Reshaping an antibody interface against a Dactylosporangium cupin

A glutamate on a loop of the target, a cupin from Dactylosporangium, is the landmark of this site, meeting an antibody Fv through both its backbone and its side chain. All structures and outcomes here come from calculations on the interface, and none from experiment.

Target: MRRIDATLTDLPNDSRLTGSVSGLHLAPPEDPQLHAYVVSFDAGGRTAWHAHERGQLLICTDGFGYVGTRDGHLIELKSGVSVWTDPGEEHWHGAGPQSTMTHVAVQTETPGSDSVRWLEPVASNPWDVQR

Starting Fv: VH: DVQLQESGPSLVKPSQTLSLTCSVTGDSVKRGAWSWIRKFPGNRLEYMGFVAGSGYADYNPSLKSRISITRDTSKNQYYLDLNSVTTEDTATYYCANFNLDYWGQGTLVTVSA VL: DIVLTQSPATLSVTPGNSVSLSCRASQSVSKNLHWYQQKSHESPRLLIKYASKLASGIPSRFSGSGSGTDFTLSINSVETEDFGMYFCQQDYSKPLTFGGGTKLEIK

Modelled complex:
């Protein structure tokens, strides 16, 4: 048993992320299939659209944000809220326009596969689906 | 290692339903998403759609009115049903994982009277 | 649907020489362009993901480049086991589509 002592670091600004995002990989080095990340989004920060082959568990630990799917469905994230996205389900997640948001992401991967399909960036104001 | 194996009839009559099974070994259908792809004569490949272990599915819009992809997690299998087939549906049918890393051997299905 | 156009349709090469295969998309697919090899009587095999990422277990003589609409698969020093069909595939926009293929054959 050991404590994981690491700090969040800024993630590269590429086509997979919009805005300022920082992260930390929590994966135990002994299990190549288990992946866990702490991800912190500044206000308006968000992922691109993406899908996980084996699904993804999101656990919000701080702040306020959203998870959205292609049909316009949104689930609000705040401390203690957990969301499961199904295998193959296209989604995005990130902070709201005026809040930071931190979540843990947990997923498994098939050995030898980079098991995420990354798609286009999410347009501005994705939280405005009913206006 | 993960292995996928297609099975089903090699000959189907026009207007019938084409039904195929994919058997998965080395992984659990329950934990992933699983695809069907077909290859027509002349080497044209077409992605047909997928099903997740949960039953969530998504299909190529061109097939949406006549395709169903389902699974049976207790048998570790998933299935393709294609309704109202014509000779244009003659192809080699492949099962594969969601990311198309692992493919079955393929099975030729001929649609003819 | 996004159309992927591969050229040339057939490419004859002497083993040991290098080749490049082209894939052109009808609209931008960003880097969501993947390459597969299919030999006679075999299933497709993933070579390159996201335009340039070599798949696990694929020899380093294979490489990929491009973004947007124009993509290239390169094979340095072709070996006899490399002959067969090569397909590009995009997953940027539904439906997922494949190119028509390039046949690599012995000269």
């Amino acid at each position: 048993m050991r404590r994981i002592d690491a700090t969040l670091t800024d993630l590269p600004n590429d086509s997979r992320l919009t805005g300022s995002v920082s992260g930390l990989h929590l994966a135990p080095p002994e299990d190549p299939q288990l992946h866990a990340y702490v991800v912190s989004f500044d206000a308006g920060g968000r992922t691109a659209w993406h899908a996980h082959e084996r699904g993804q568990l999101l656990i919000c630990t701080d702040g306020f944000g959203y998870v959205g799917t292609r049909d316009g469905h949104l689930i609000e994230l705040k401390s203690g809220v957990s969301v499961w996205t199904d295998p193959g389900e296209e989604h995005w997640h990130g902070a709201g326009p005026q809040s930071t948001m931190t979540h843990v992401a947990v997923q498994t991967e098939t050995p030898g596969s980079d098991s995420v399909r990354w798609l286009e960036p999410v347009a501005s104001n994705p939280w405005d689906v009913q206006r | 290692d993960v292995q996928l194996q297609e099975s089903g009839p090699s000959l189907v009559k026009p207007s019938q339903t084409l039904s195929l099974t994919c058997s998965v070994t080395g992984d659990s259908v329950k934990r992933g998403a699983w695809s069907w792809i077909r290859k027509f004569p002349g080497n044209r490949l077409e992605y047909m759609g997928f099903v997740a272990g949960s039953g969530y599915a998504d299909y190529n819009p061109s097939l949406k009115s006549r395709i169903s992809i389902t699974r049976d997690t207790s048998k570790n299998q998933y299935y393709l049903d294609l309704n109202s087939v014509t000779t244009e549906d003659t192809a080699t049918y492949y099962c594969a994982n969601f990311n198309l890393d692992y493919w079955g051997q393929g099975t030729l299905v001929t649609v003819s009277a | 649907d996004i159309v992927l156009t591969q050229s040339p349709a057939t490419l004859s090469v002497t083993p040991g020489n290098s080749v490049s295969l082209s894939c052109r998309a009808s609209q931008s697919v960003s880097k969501n362009l993947h390459w597969y090899q299919q030999k006679s009587h075999e299933s497709p095999r993933l070579l390159i993901k996201y335009a340039s990422k070599l798949a696990s277990g694929i020899p380093s003589r294979f490489s990929g480049s491009g973004s947007g609409t124009d993509f290239t698969l390169s094979i340095n020093s072709v070996e006899t086991e490399d002959f067969g069909m090569y397909f590009c595939q995009q997953d940027y926009s539904k439906p997922l589509t494949f190119g028509g293929g390039t046949k690599l054959e012995i000269k």

Numbering runs sequentially along each chain. Antibody residues carry VH or VL, and unprefixed residues belong to the target. The glutamate is E53, which starts out hydrogen bonded to VH A33, VH N97 and VH N99. Nearby, R117 sits on a strand and contacts VH F98 and VL D91. CDR-H2 covers the acidic loop around P87, while the end of CDR-H3 reaches the loop from T110 to S113.

Trial 1, VH Y56K + VH N99F, is predicted to boost binding. In CDR-H2, a tyrosine resting against D86 and E89 becomes a lysine that forms a salt bridge with D86. In CDR-H3, the asparagine's hydrogen bond to E53 gives way to a ring lying against E53 and the stretch from D114 to R117. Framework residue VL K49 also gains a salt bridge with D114. Charge pairing and broader packing may both help, though their shares cannot be separated. This becomes the running best.

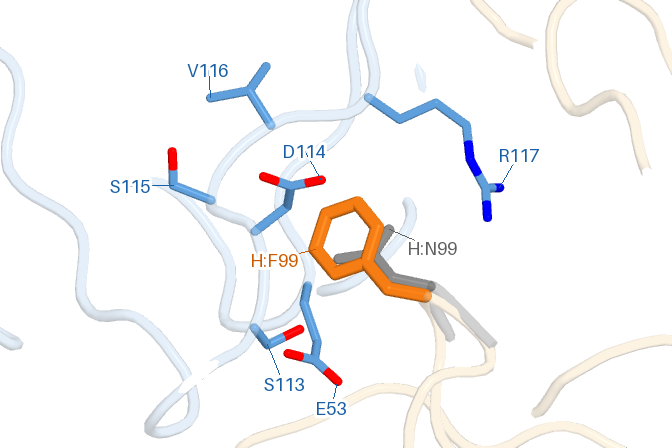
VH N99F beside target E53 and S113 to R117, with the old side chain gray, the new one orange and target residues blue. Only one of the repeated predictions is pictured each time, with dashes for its possible hydrogen bonds; only those that persist from model to model count as bonds in the text.

In trial 2, VH R31I + VL D91Y, predicted binding is far weaker. The CDR-H1 arginine only grazes the target, whereas the CDR-L3 aspartate forms a salt bridge with R117. The variant yields no reliable pose, but replacing that charge partner with a bulky neutral ring seems the likelier cause.

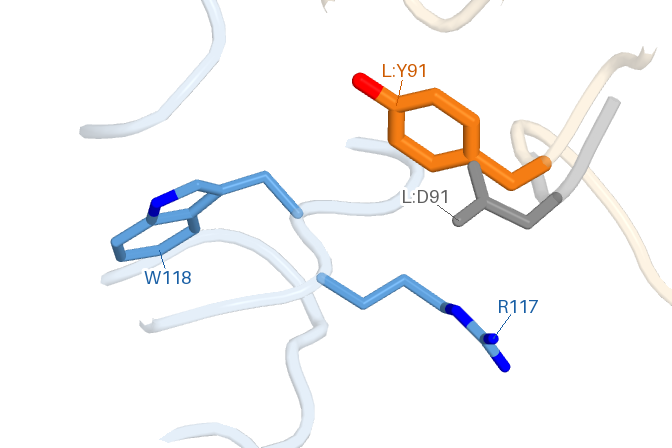
VL D91Y with target R117 and W118.

Trial 3, VH A33L + VH K56S, is strongly disfavored by the calculation. The CDR-H1 alanine sits against P87 and bonds backbone to backbone with E53, a close approach that may leave no room for leucine. Serine, meanwhile, cannot supply the lysine's salt bridge to D86. With no dependable model of the complex, either swap could be responsible.

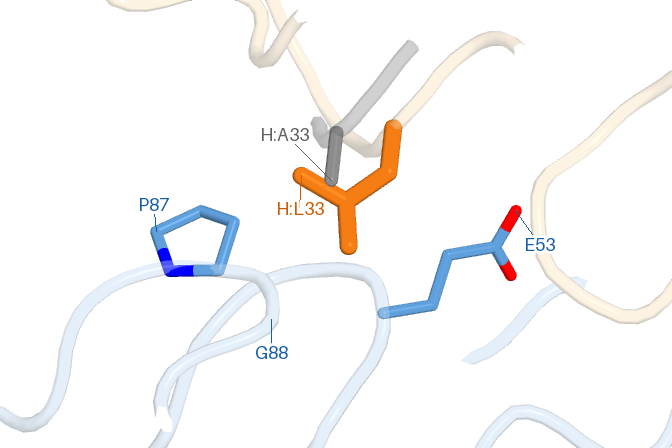
VH A33L with target E53, P87 and G88.

Trial 4, VH D101S, leaves predicted binding about the same. The CDR-H3 aspartate touches S113 and hydrogen bonds to it, while serine hardly reaches it. Perhaps shedding a negative charge near an acidic surface offsets the lost contact. The swap is not kept.

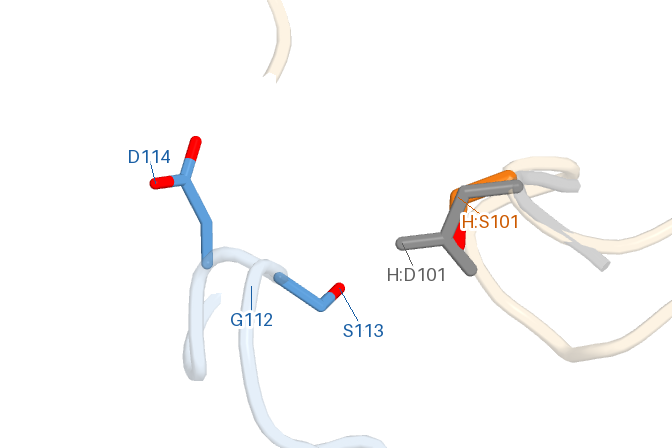
VH D101S beside target G112, S113 and D114.

With trial 5, VH A33F + VH F50I + VH F98D, the modelled interaction gets much weaker. In the running best, VH A33 lies against P87, VH F50 covers G88, and VH F98 nestles among A51, E53, G88 and R117. The variant cannot be placed with confidence. Crowding in CDR-H1, a lost ring in CDR-H2 and a carboxylate brought near E53 are all plausible contributors.

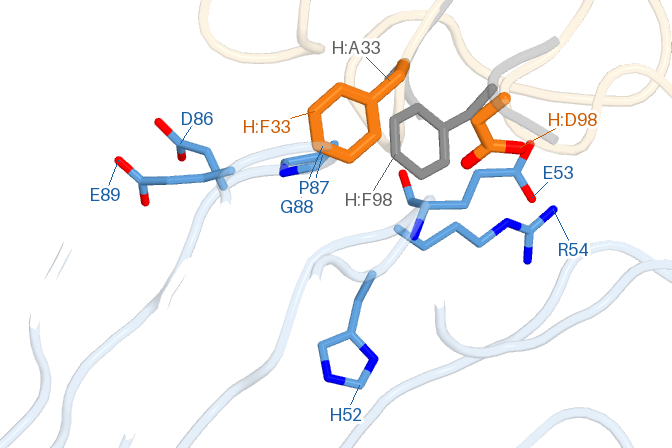
VH F98D and VH A33F laid onto the earlier design's pose, with target H52 to R54 and D86 to E89.

Trial 6, VH D101T, is favored by the calculation and joins the running best. Threonine preserves both the packing and the hydrogen bond with S113, and VH N97 now bonds to that serine too. Taken with the serine trial, this suggests that the position does best when it drops the charge yet keeps the contact, perhaps helped by threonine's extra methyl group.

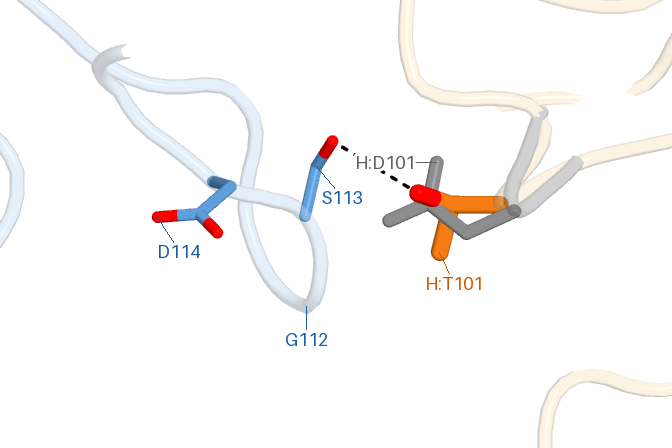
VH D101T beside target G112, S113 and D114.

Trial 7, VH D27Q, makes little difference to predicted binding. This CDR-H1 position trades a salt bridge with R54 for hydrogen bonds to R54 and T110. The exchange appears roughly even, so the aspartate stays in the running best.

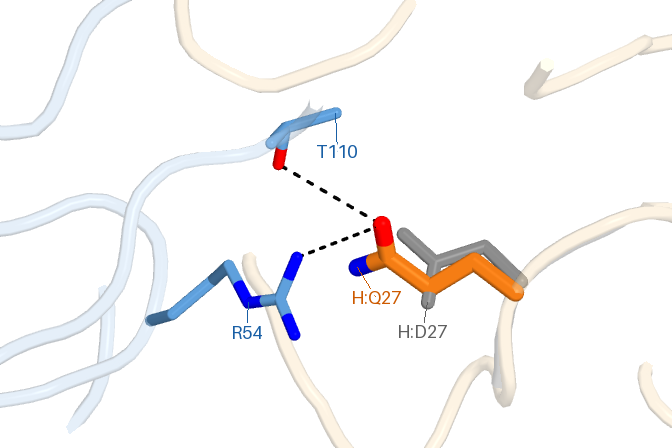
VH D27Q with target R54 and T110.

In trial 8, VH D27Q + VH A52N + VL Y50L, the modelled interaction gets stronger. The CDR-H2 alanine simply rests on P87, while asparagine keeps that contact and adds a hydrogen bond to the proline's backbone. The glutamine now only brushes R54 and T110, and the CDR-L2 leucine gives up the tyrosine's hydrogen bond to the V116 backbone without finding a lasting replacement. The asparagine's bond is the most visible gain, but no trial tests it alone. All three swaps are carried forward.

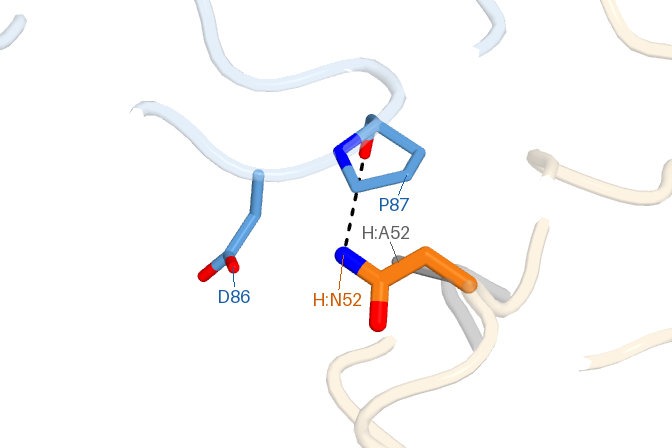
VH A52N with target D86 and P87.

Trial 9, VL S30D, is essentially neutral in the calculation. The CDR-L1 serine has no stable contact with the target, and aspartate just skims S15. The position seems too peripheral to matter much, and the swap is dropped.

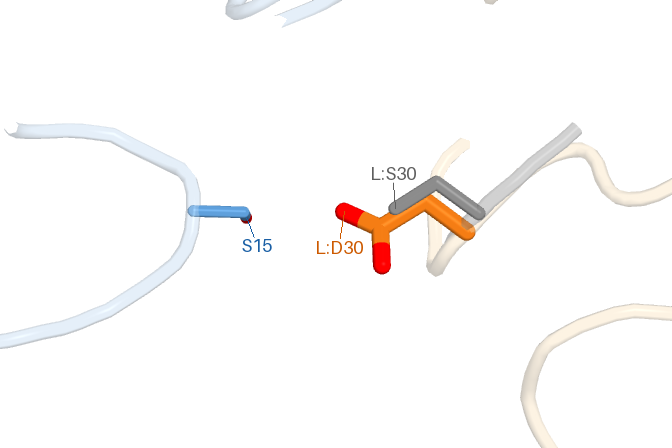
VL S30D near target S15.

Trial 10, VL D91N, is predicted to diminish binding. Asparagine still lies against R117, but the salt bridge is gone. Because the two side chains are nearly the same size and nothing else is swapped, this is good evidence that the negative charge itself matters here. It also fits the suspicion about tyrosine in trial 2.

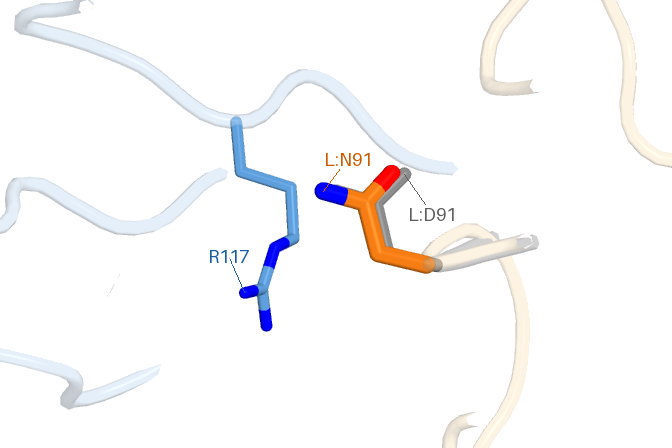
VL D91N with target R117.

After trial 11, VH R31S + VL S30D, predicted binding is about level with the running best. Serine removes a positive charge close to R54, the new aspartate hydrogen bonds to S15, and VH K56 picks up a salt bridge with D86 again. These all look helpful, so the contacts do not explain the flat result. Neither swap is retained.

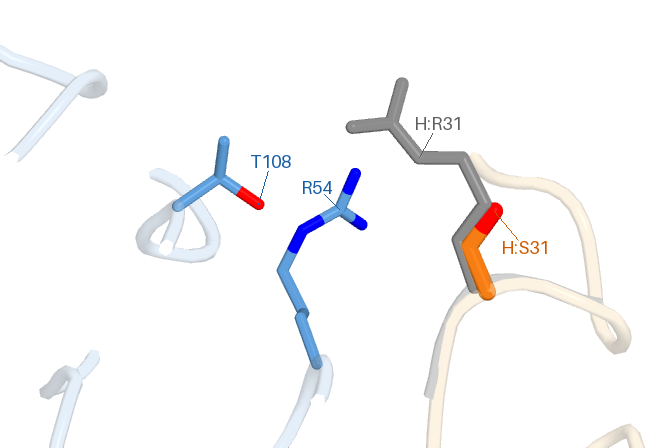
VH R31S with target R54 and T108.

Trial 12, VH G32F, is predicted to diminish binding sharply. The CDR-H1 glycine makes only glancing contact with E53 and P87, yet with phenylalanine no trustworthy pose emerges. Glycine takes up little room and permits unusual backbone angles, so the ring probably crowds the interface or distorts the loop that presents VH A33 to E53. A residue with little contact is not necessarily free to change.

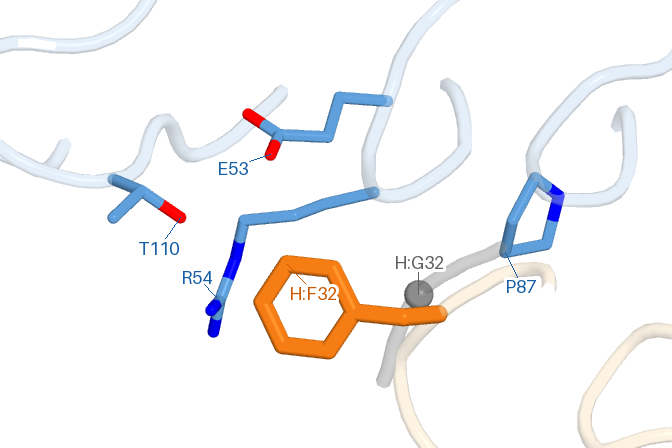
VH G32F with target E53, R54, P87 and T110.

Trial 13, VH S28L + VL S30D, leaves the modelled interaction much as it is. Neither serine nor leucine at this CDR-H1 position holds on to the target, and the aspartate again scarcely meets S15. Both swaps appear to fall outside the working interface, and the running best stands.

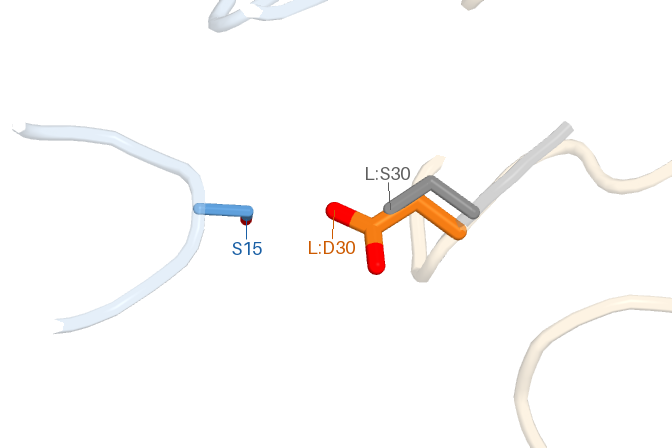
VL S30D and target S15.

For trial 14, VH F98I + VH F99L + VH Y102F, predicted binding is much weaker. The neighboring CDR-H3 phenylalanines both press against E53 and R117, while the tyrosine rests on T110 and hydrogen bonds to the P111 backbone. The swaps look conservative, but they replace flat rings with smaller branched groups and remove a hydroxyl. No convincing pose remains to apportion the loss, though hydrophobic character alone seems insufficient.

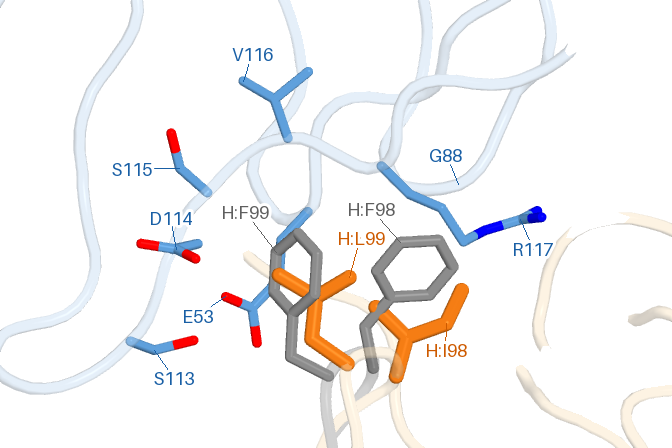
VH F99L and VH F98I with target E53, G88 and S113 to R117.

Trial 15, VH F50N + VH T101S, is heavily disfavored by the calculation. Asparagine loses the ring's contact with G88, and serine all but lets go of S113. CDR-H2 finds other contacts along D86 to G88, but VH A33 loses its hold on E53 and P87, and VH N52 loses its hydrogen bond. The ring may therefore help seat the heavy chain, although the earlier trials suggest that serine in place of threonine has its own cost.

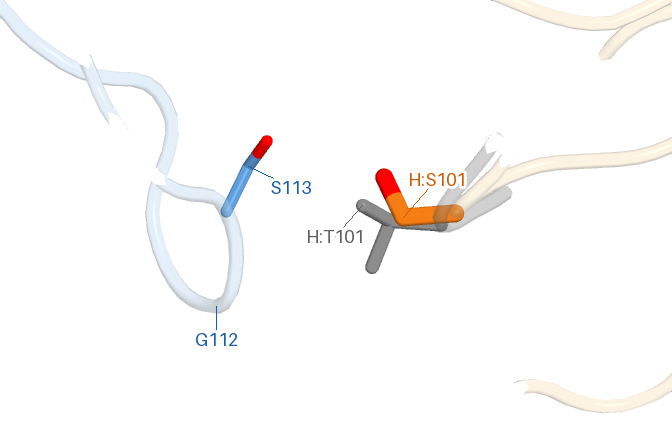
VH T101S beside target G112 and S113.

In trial 16, VH Q27D + VH N52L + VL Y92L, the modelled interaction gets far weaker. Leucine in CDR-H2 cannot reproduce the asparagine's side-chain hydrogen bonding at P87, and leucine in CDR-L3 removes a ring that lies on L119 and E120. The pose is too uncertain to read. Since the restored aspartate is tolerated in earlier designs, suspicion falls on one or both leucines.

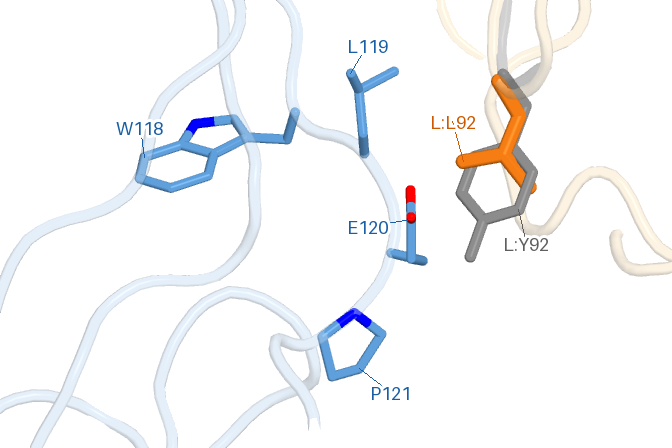
VL Y92L laid onto the earlier design's pose, with target W118 to P121.

Trial 17, VL Y92V + VL L96F, is predicted to diminish binding. Valine keeps only a faint touch on L119 where tyrosine covers L119 and E120. Further along CDR-L3, phenylalanine settles against R117, which leucine hardly reaches. The new packing apparently fails to make up for the lost tyrosine, though neither swap is tested alone.

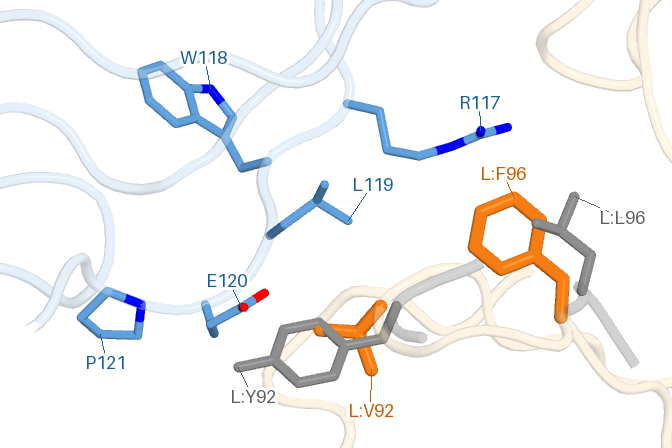
VL Y92V and VL L96F with target R117 to P121.

The best design overall is the one from trial 8, carrying VH D27Q + VH A52N + VH Y56K + VH N99F + VH D101T + VL Y50L. Its predicted binding is far stronger than that of the starting Fv, and its interface is modelled with confidence.

Final Fv: VH: DVQLQESGPSLVKPSQTLSLTCSVTGQSVKRGAWSWIRKFPGNRLEYMGFVNGSGKADYNPSLKSRISITRDTSKNQYYLDLNSVTTEDTATYYCANFFLTYWGQGTLVTVSA VL: DIVLTQSPATLSVTPGNSVSLSCRASQSVSKNLHWYQQKSHESPRLLIKLASKLASGIPSRFSGSGSGTDFTLSINSVETEDFGMYFCQQDYSKPLTFGGGTKLEIK

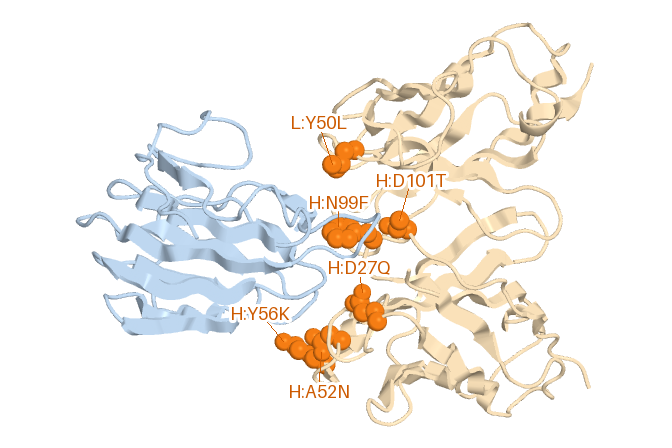
The whole final complex, with the target pale blue, the binder pale orange and side chains that differ from the start as orange spheres.

The predictions favor a binder built around E53 and R117, with aromatic rings at VH F98 and VH F99 against both, VH N97 hydrogen bonding to the glutamate, and a negative charge at VL D91 paired with the arginine. Along the P87 loop they favor the ring of VH F50 and the polar amide of VH N52. A small neutral hydrogen bonding residue that still packs, VH T101, suits S113, while the tyrosines VH Y102 and VL Y92 cover T110 and L119 respectively. Lysines meet the acidic rim, with VH K56 pairing with E89 in the final model, VL K49 with D114 and VL K94 with E90.

The calculations argue against bulk at VH G32 and probably VH A33, against neutralizing VL D91, and, on the evidence of combined swaps, against trading the packed aromatic rings for smaller side chains. The swaps tried at the edge, at VH positions 27, 28 and 31 and VL position 30, offer no clear predicted gain of their own.